Designing a minibinder against a bacterial SCO family protein

A leucine sits on a helix in the middle of this site on a bacterial SCO family protein, with other nonpolar side chains around it and charged ones at the rim.

The target sequence is: MPASFADMPAAERRRRRFLNVALTTHEGKTVRFYDDLIKDKTVLLNFFYTNCVNEAVCPLTTANLVRVQKLLAPRVGRDVFIYSITLDPEHDTPNVLAKYARAFEIKPGWLFLTGKPEDIEALRRSLGYASPNPVEDKDRSQHIGMLRMGIEPLERWAACASLVRPEWIVQSLVRLEPRQAAQQERHGGKSRL

The 63-residue minibinder starts as: NKKKRKMKKEIYELIDKLKNPKNRRRIRRFLRWDEEGEDPPIEDLEPILKVVKMLLKKEKKKR

Computed backbone of the complex, before any changes:
């Protein structure tokens, strides 16, 4: 219903753009993707899997995000949140993710997430982690190495490679912020890094 | 600086033990990003050391 959709409150239209699937955090808590993780938040997210043994991309992305977390401190856990979502939910249970996360210095505001395989597959495609080539789309290694970032209430979203300098990742996120917030960040010391 | 140099040396020694050349190249490139003028702080090296150790452990399980 185009007219019905156009009459919908803005908050409801924003919600309908996302799949509000259930996920489970590395701490064992059930969360809803939109309602709990995305709504009214500034976010960085990526897909990964712990059995990425033949490629260093997943663990190096995690290591790079530790550096990003440091550069964005103290915002992570306050107004910026990081979500790393597994592509291999059958192997990557909450306990496996917790063990993986303990290998790194994860602070509050960064969650490792698993869920039902069909929900994970739908979610990654909805977030642009998809290929029109069905052979490539099924290949999990095609969906790692990219970060998505955004400010949900402003409907501003961007992407960048995950294995670039952490300062570039931070700059890409800050570029999405309103001019006054970006200036405040620079004077507050974070942009001086 | 003594602690940073020791950790960086350990990382490079462990990288050489990785069998997958693509992983060796990628991690070495990752370490060189901070090469322009300054050594990375020790907190930036610790996650990389953990990555190398994790990959080595996984390579041993496949053997």
């Amino acid at each position: 219903m185009p007219a019905s959709f156009a009459d919908m409150p803005a908050a409801e239209r924003r919600r309908r753009r996302f799949l509000n699937v259930a996920l489970t955090t590395h701490e064992g808590k059930t969360v809803r993707f939109y309602d709990d993780l995305i709504k009214d938040k500034t976010v960085l997210l990526n897909f990964f899997y712990t059995n990425c043994v033949n490629e260093a991309v997943c663990p190096l992305t995690t290591a790079n995000l530790v550096r990003v977390q440091k550069l964005l401190a103290p915002r992570v856990g306050r107004d910026v949140f990081i979500y790393s979502i597994t592509l291999d939910p059958e192997h990557d249970t909450p306990n496996v993710l917790a063990k993986y996360a303990r290998a790194f210095e994860i602070k509050p505001g960064w969650l490792f997430l698993t869920g039902k395989p069909e929900d994970i597959e739908a979610l990654r495609r909805s977030l642009g982690y998809a290929s029109p080539n069905p052979v490539e789309d099924k290949d999990r290694s095609q969906h790692i190495g990219m970060l998505r970032m955004g400010i949900e209430p402003l409907e501003r979203w961007a992407a960048c490679a995950s294995l670039v300098r952490p300062e570039w990742i931070v700059q890409s996120l800050v570029r999405l912020e309103p001019r006054q917030a970006a200036q405040q960040e620079r004077h507050g010391g974070k942009s001086r890094l | 600086n003594k602690k940073k140099r020791k950790m960086k040396k350990e990382i490079y020694e462990l990288i050489d033990k990785l069998k997958n050349p693509k992983n060796r190249r990628r991690i070495r490139r990752f370490l060189r990003w901070d090469e322009e003028g300054e050594d990375p702080p020790i907190e930036d090296l610790e996650p990389i050391l953990k990555v190398v150790k994790m990959l080595l452990k996984k390579e041993k399980k496949k053997r």

All structures and binding outcomes here are computed predictions, not measurements. Each trial mutates the incumbent, meaning the best binder so far, and is compared with it.

1. What does P41→E + L55→M do, when the binder's loop residue P41 has no steady contact and its L55, in helix 3, rests on target A56? Predicted binding is essentially unchanged, and the starting design stays. M55 keeps the A56 contact and E41 only grazes target K70, so the pair seems to add little.

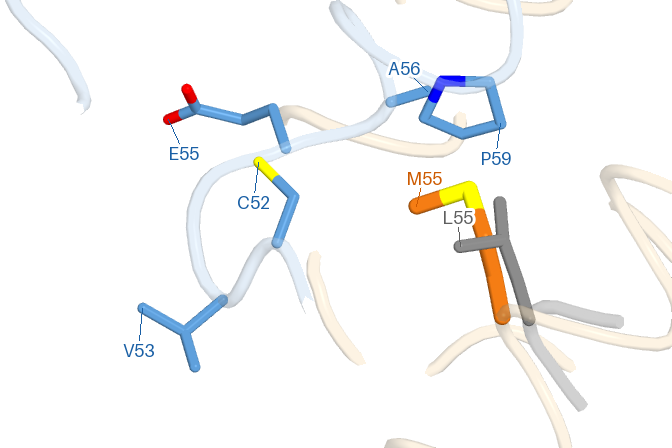
L55→M is shown with the old side chain in gray, the new one in orange, and target residues including V53, A56 and P59 in blue. The close-ups each come from a single predicted structure, whose polar contacts are dashed; the text counts only contacts that most of the models share.

2. What about K58→Y, where the helix 3 lysine lies against target V53 and hydrogen bonds to the backbone of target T50? This also leaves predicted binding about unchanged, and it is not kept. Tyrosine retains V53 but not the hydrogen bond. Binder R26 gains a bond to the backbone of target E55, which may compensate.

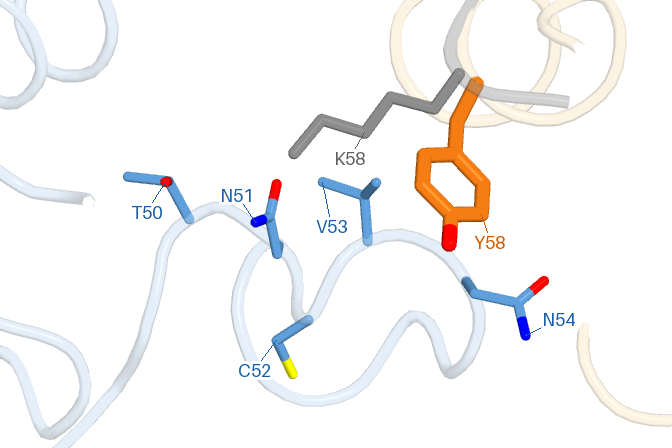
K58→Y appears beside target residues T50 through N54.

3. How does N20→D + I27→D fare, given that loop residue N20 bonds to the backbone of target N54 and I27, in helix 2, meets target L60? Predicted binding is sharply reduced, and the incumbent stands. The variant cannot be placed reliably on the target. Burying a charge against leucine is a plausible cause, though the two mutations are not tested separately.

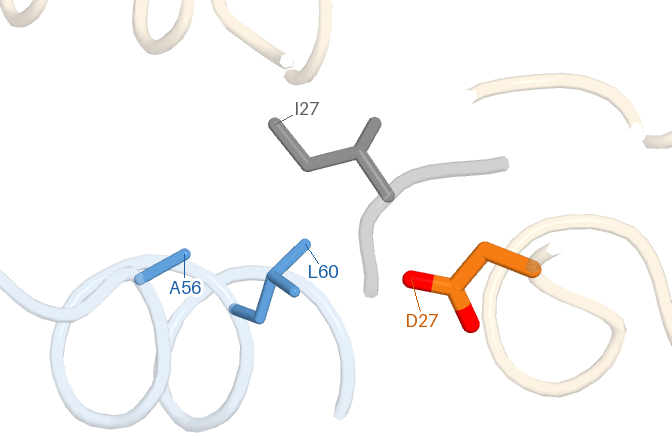
I27→D is overlaid on the incumbent's pose, near target A56 and L60.

4. What happens with P41→E + K58→G, replacing the uninvolved proline and the lysine that reaches target T50 and V53? Predicted binding is improved, and both mutations carry forward. E41 merely brushes target K70, and G58 hardly reaches V53. These contacts do not explain the gain, and neither mutation can take sole credit.

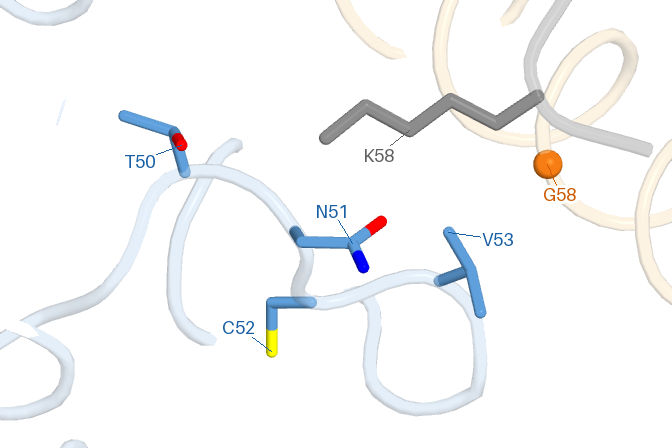
K58→G is shown with target T50, N51, C52 and V53.

5. What follows from K22→R + R26→F in helix 2, where K22 has no steady partner, while R26 forms a salt bridge with target E55 and lies on target V57 and L163? The pair reduces predicted binding and is dropped. R22 finds no partner, and F26 meets target A56 and V57 but loses E55 and L163. Binder N20 also loses its backbone bond. A rigid ring may fit here less well than a flexible arginine, although its effect is not isolated.

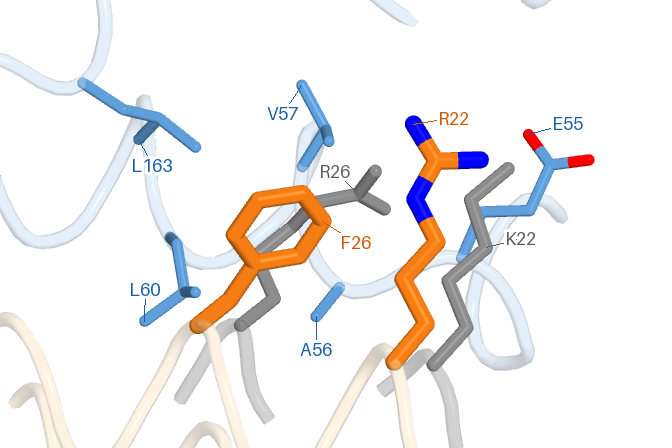
K22→R + R26→F is drawn with target E55, A56, V57, L60 and L163.

6. How does the design respond to W33→M, when this helix 2 tryptophan spans target L163, V164, R165 and P166? Predicted binding is improved, so M33 joins the incumbent. It touches V164 and R165 and makes a backbone hydrogen bond to R165, while binder N20 and K50 lose hydrogen bonds. A slimmer side chain may settle more easily against this target loop, but the starting tryptophan makes the same backbone bond, so the reason is uncertain.

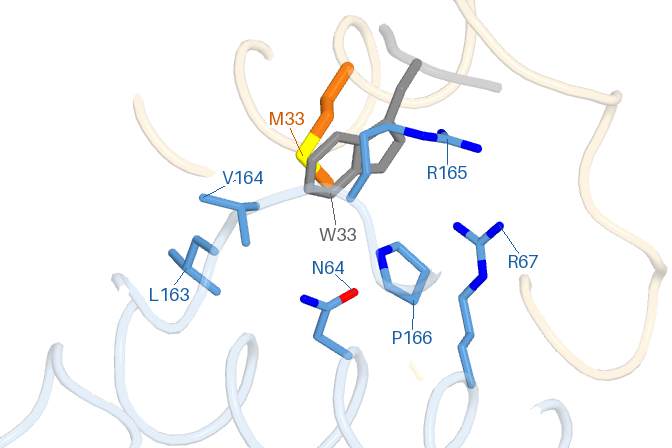
W33→M faces target N64, R67 and L163 through P166.

7. Does E41→D matter, shortening a loop side chain that only skims target K70? Predicted binding is nearly unchanged, and E41 stays. The aspartate does form a salt bridge with K70, but an exposed ion pair probably earns little because water competes for both charges.

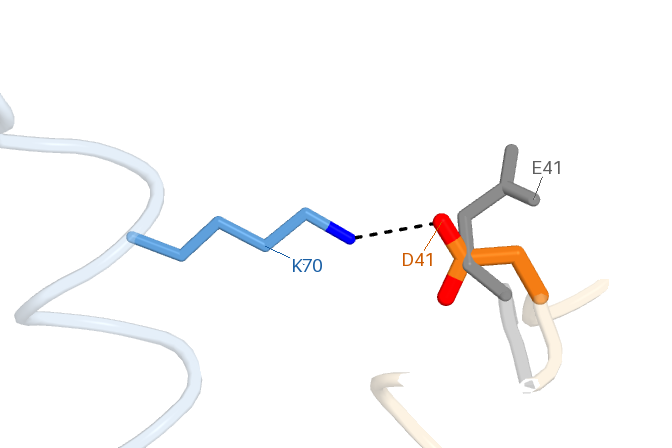
E41→D is shown next to target K70.

8. What comes of I27→W, enlarging the helix 2 residue that rests on target L60? Predicted binding is greatly reduced, and the mutation is discarded. No dependable bound arrangement emerges. Tryptophan is hydrophobic but probably too bulky. Together with the aspartate variant, this suggests a position suited to a compact nonpolar side chain.

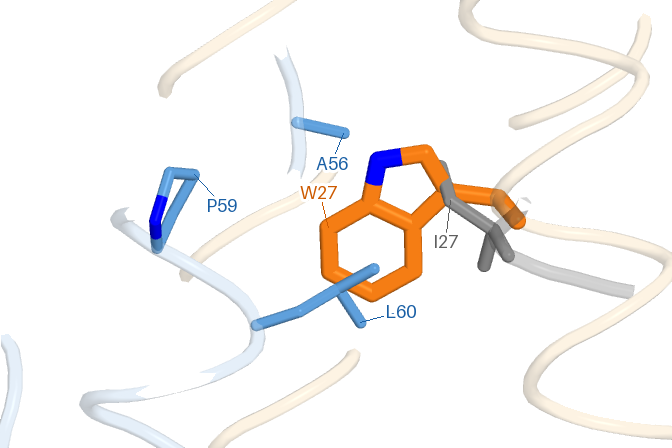
I27→W appears with target A56, P59 and L60.

9. What is the effect of F30→Y, adding a hydroxyl to the helix 2 ring that contacts target L60, N64 and L163? It improves predicted binding and is kept. Y30 preserves those contacts and hydrogen bonds to target N64 and R67. Elsewhere, binder K50 regains its bond to the backbone of target A103, and binder R26 leaves L60. Tyrosine likely suits this boundary, with its ring on nonpolar surface and its tip among polar groups.

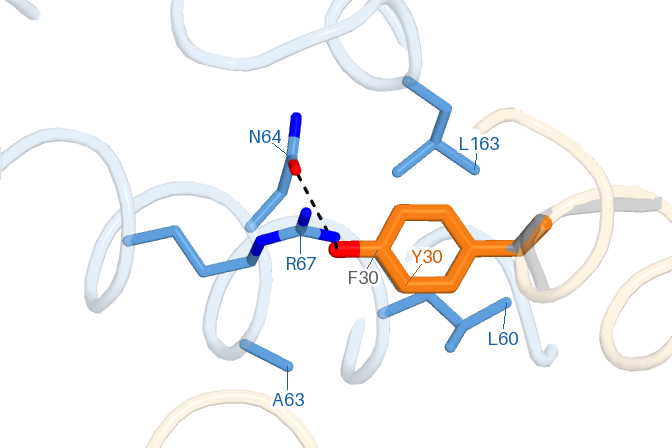
F30→Y sits among target L60, A63, N64, R67 and L163.

10. What if R26→A + K62→E replaces the arginine lying on target A56, V57 and L163 and the helix 3 lysine lying on target V53? Predicted binding is roughly unchanged, and neither is adopted. A26 just brushes target A56 and L60, E62 scarcely meets V53, and binder N23 picks up target N54. The arginine appears dispensable, so its loss alone is unlikely to explain trial 5.

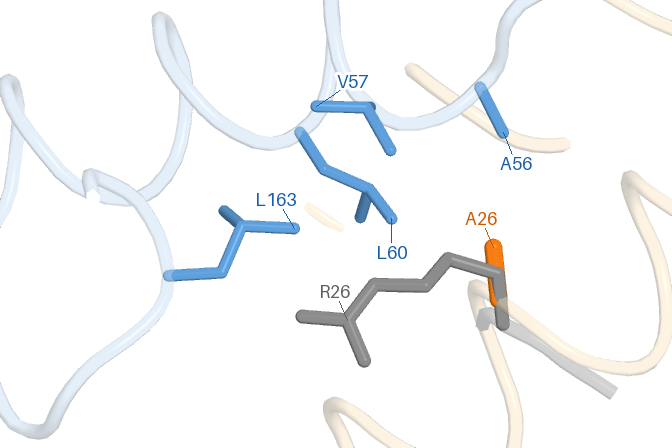
R26→A is drawn with target A56, V57, L60 and L163.

11. How does D44→F turn out, where the helix 3 aspartate leans on target R67 and forms a salt bridge with target K70? Predicted binding is reduced, so D44 remains. F44 lies against both residues but cannot pair with their charges. Binder E43 takes over the K70 bridge, while binder P47 loses target V66. This basic patch seems to prefer a small acid to a ring.

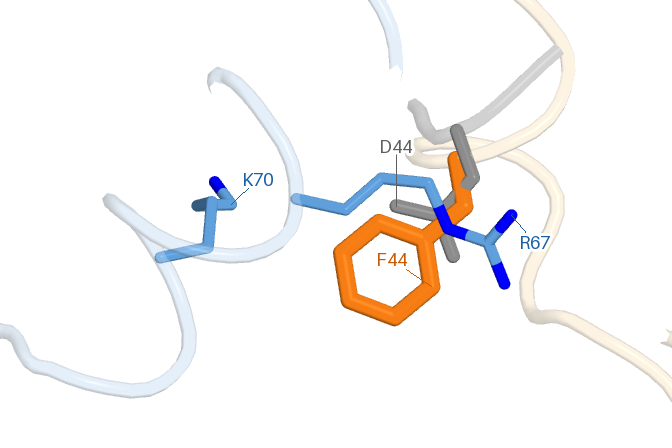
D44→F is shown beside target R67 and K70.

12. What does D34→L + G37→D bring, when D34 in helix 2 forms a salt bridge with target R67 and loop residue G37 has no steady contact? With this pair predicted binding is improved, and both enter the incumbent. L34 rests on target P166, and D37 lies against target R165 in a salt bridge. Binder M33 recovers its backbone bond to R165, though Y30 loses its bond to R67. Either the nonpolar contact or the new charge pair could be responsible, or both.

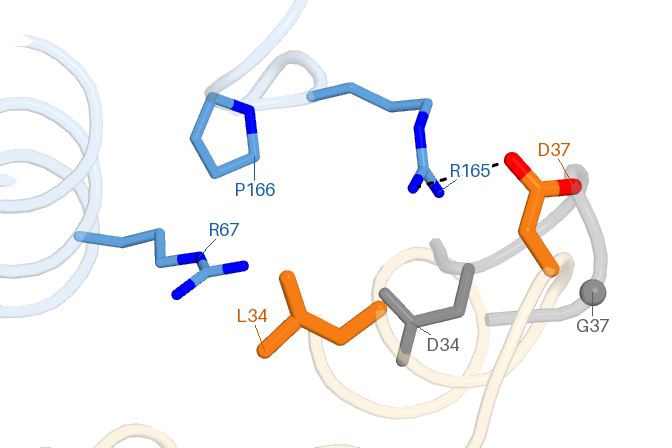
D34→L + G37→D appears with target R67, R165 and P166.

13. Where does E36→D + P47→F lead, given that E36 in helix 2 grazes target R165 and P47 in helix 3 nestles against target A63, V66 and F104? Predicted binding is reduced, and the incumbent holds. D36 remains marginal, while F47 loses A63 and touches target V66, F104 and E105. Binder E46 moves away from the like-charged E105, evidently without enough benefit. The ring may be too large for the proline's niche, though E36→D could contribute.

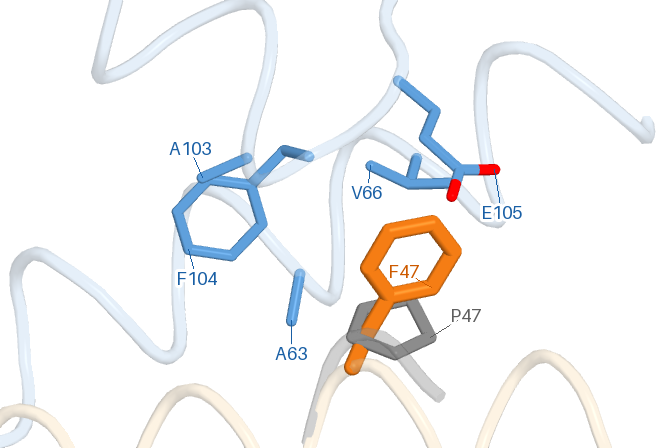
P47→F is shown with target A63, V66, A103, F104 and E105.

14. Does N20→S + D39→K make a difference, with N20 now only brushing target N54 and D39 lacking a steady partner? These loop mutations leave predicted binding about unchanged and are not kept. Neither new residue holds a target contact, which probably explains the indifference.

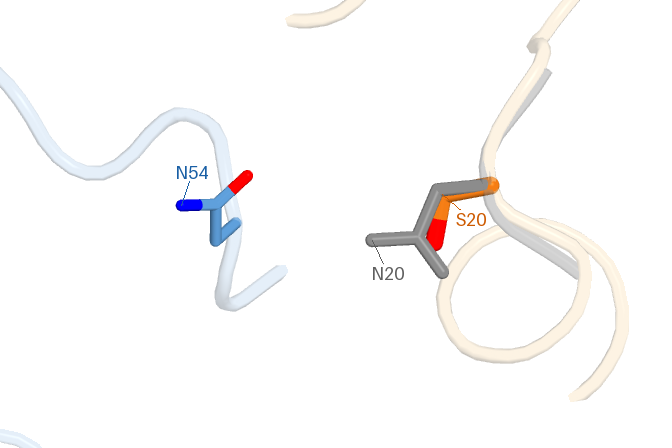
N20→S is drawn with target N54.

15. What about K57→Q, at a helix 3 position with no steady target contact? Predicted binding is effectively unchanged, and K57 stays. Glutamine makes no lasting contact either, so the position appears to lie outside the interface.

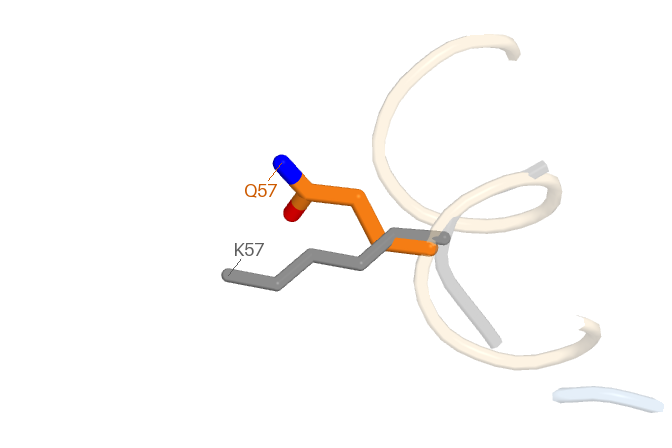
K57→Q is shown with no target residue near enough to draw.

The best design overall comes from trial 12 and carries F30→Y + W33→M + D34→L + G37→D + P41→E + K58→G. Its predicted binding is greatly improved over the start, and its interface is modelled with confidence.

Its sequence is: NKKKRKMKKEIYELIDKLKNPKNRRRIRRYLRMLEEDEDPEIEDLEPILKVVKMLLKGEKKKR

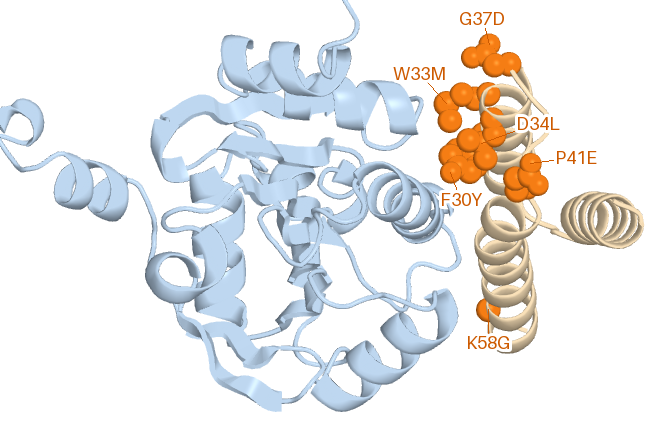
The final complex shows the target in pale blue and the binder in pale orange, with side chains that differ from the start as orange spheres.

What does this target want from a binder? The predictions favor a closely fitted nonpolar core, with binder I27, Y30 and V51 around target L60, and binder P47 against target A63, V66 and F104. Tyrosine at 30 also offers a hydrogen bond to target N64, and methionine is preferred to tryptophan at 33. At the rim, they favor aspartate at 44 facing target R67, and the pairing of leucine at 34 with aspartate at 37 against target P166 and R165. Binder E41 with G58 is also favored, for unclear reasons.

The predictions disfavor large aromatic side chains at binder positions 27 and 44. Less certainly, since these come in pairs of mutations, they disfavor a negative charge at 27 and phenylalanine at 26 or 47. They show little return from an extra salt bridge at 41 or from mutating outlying positions such as 39 and 57.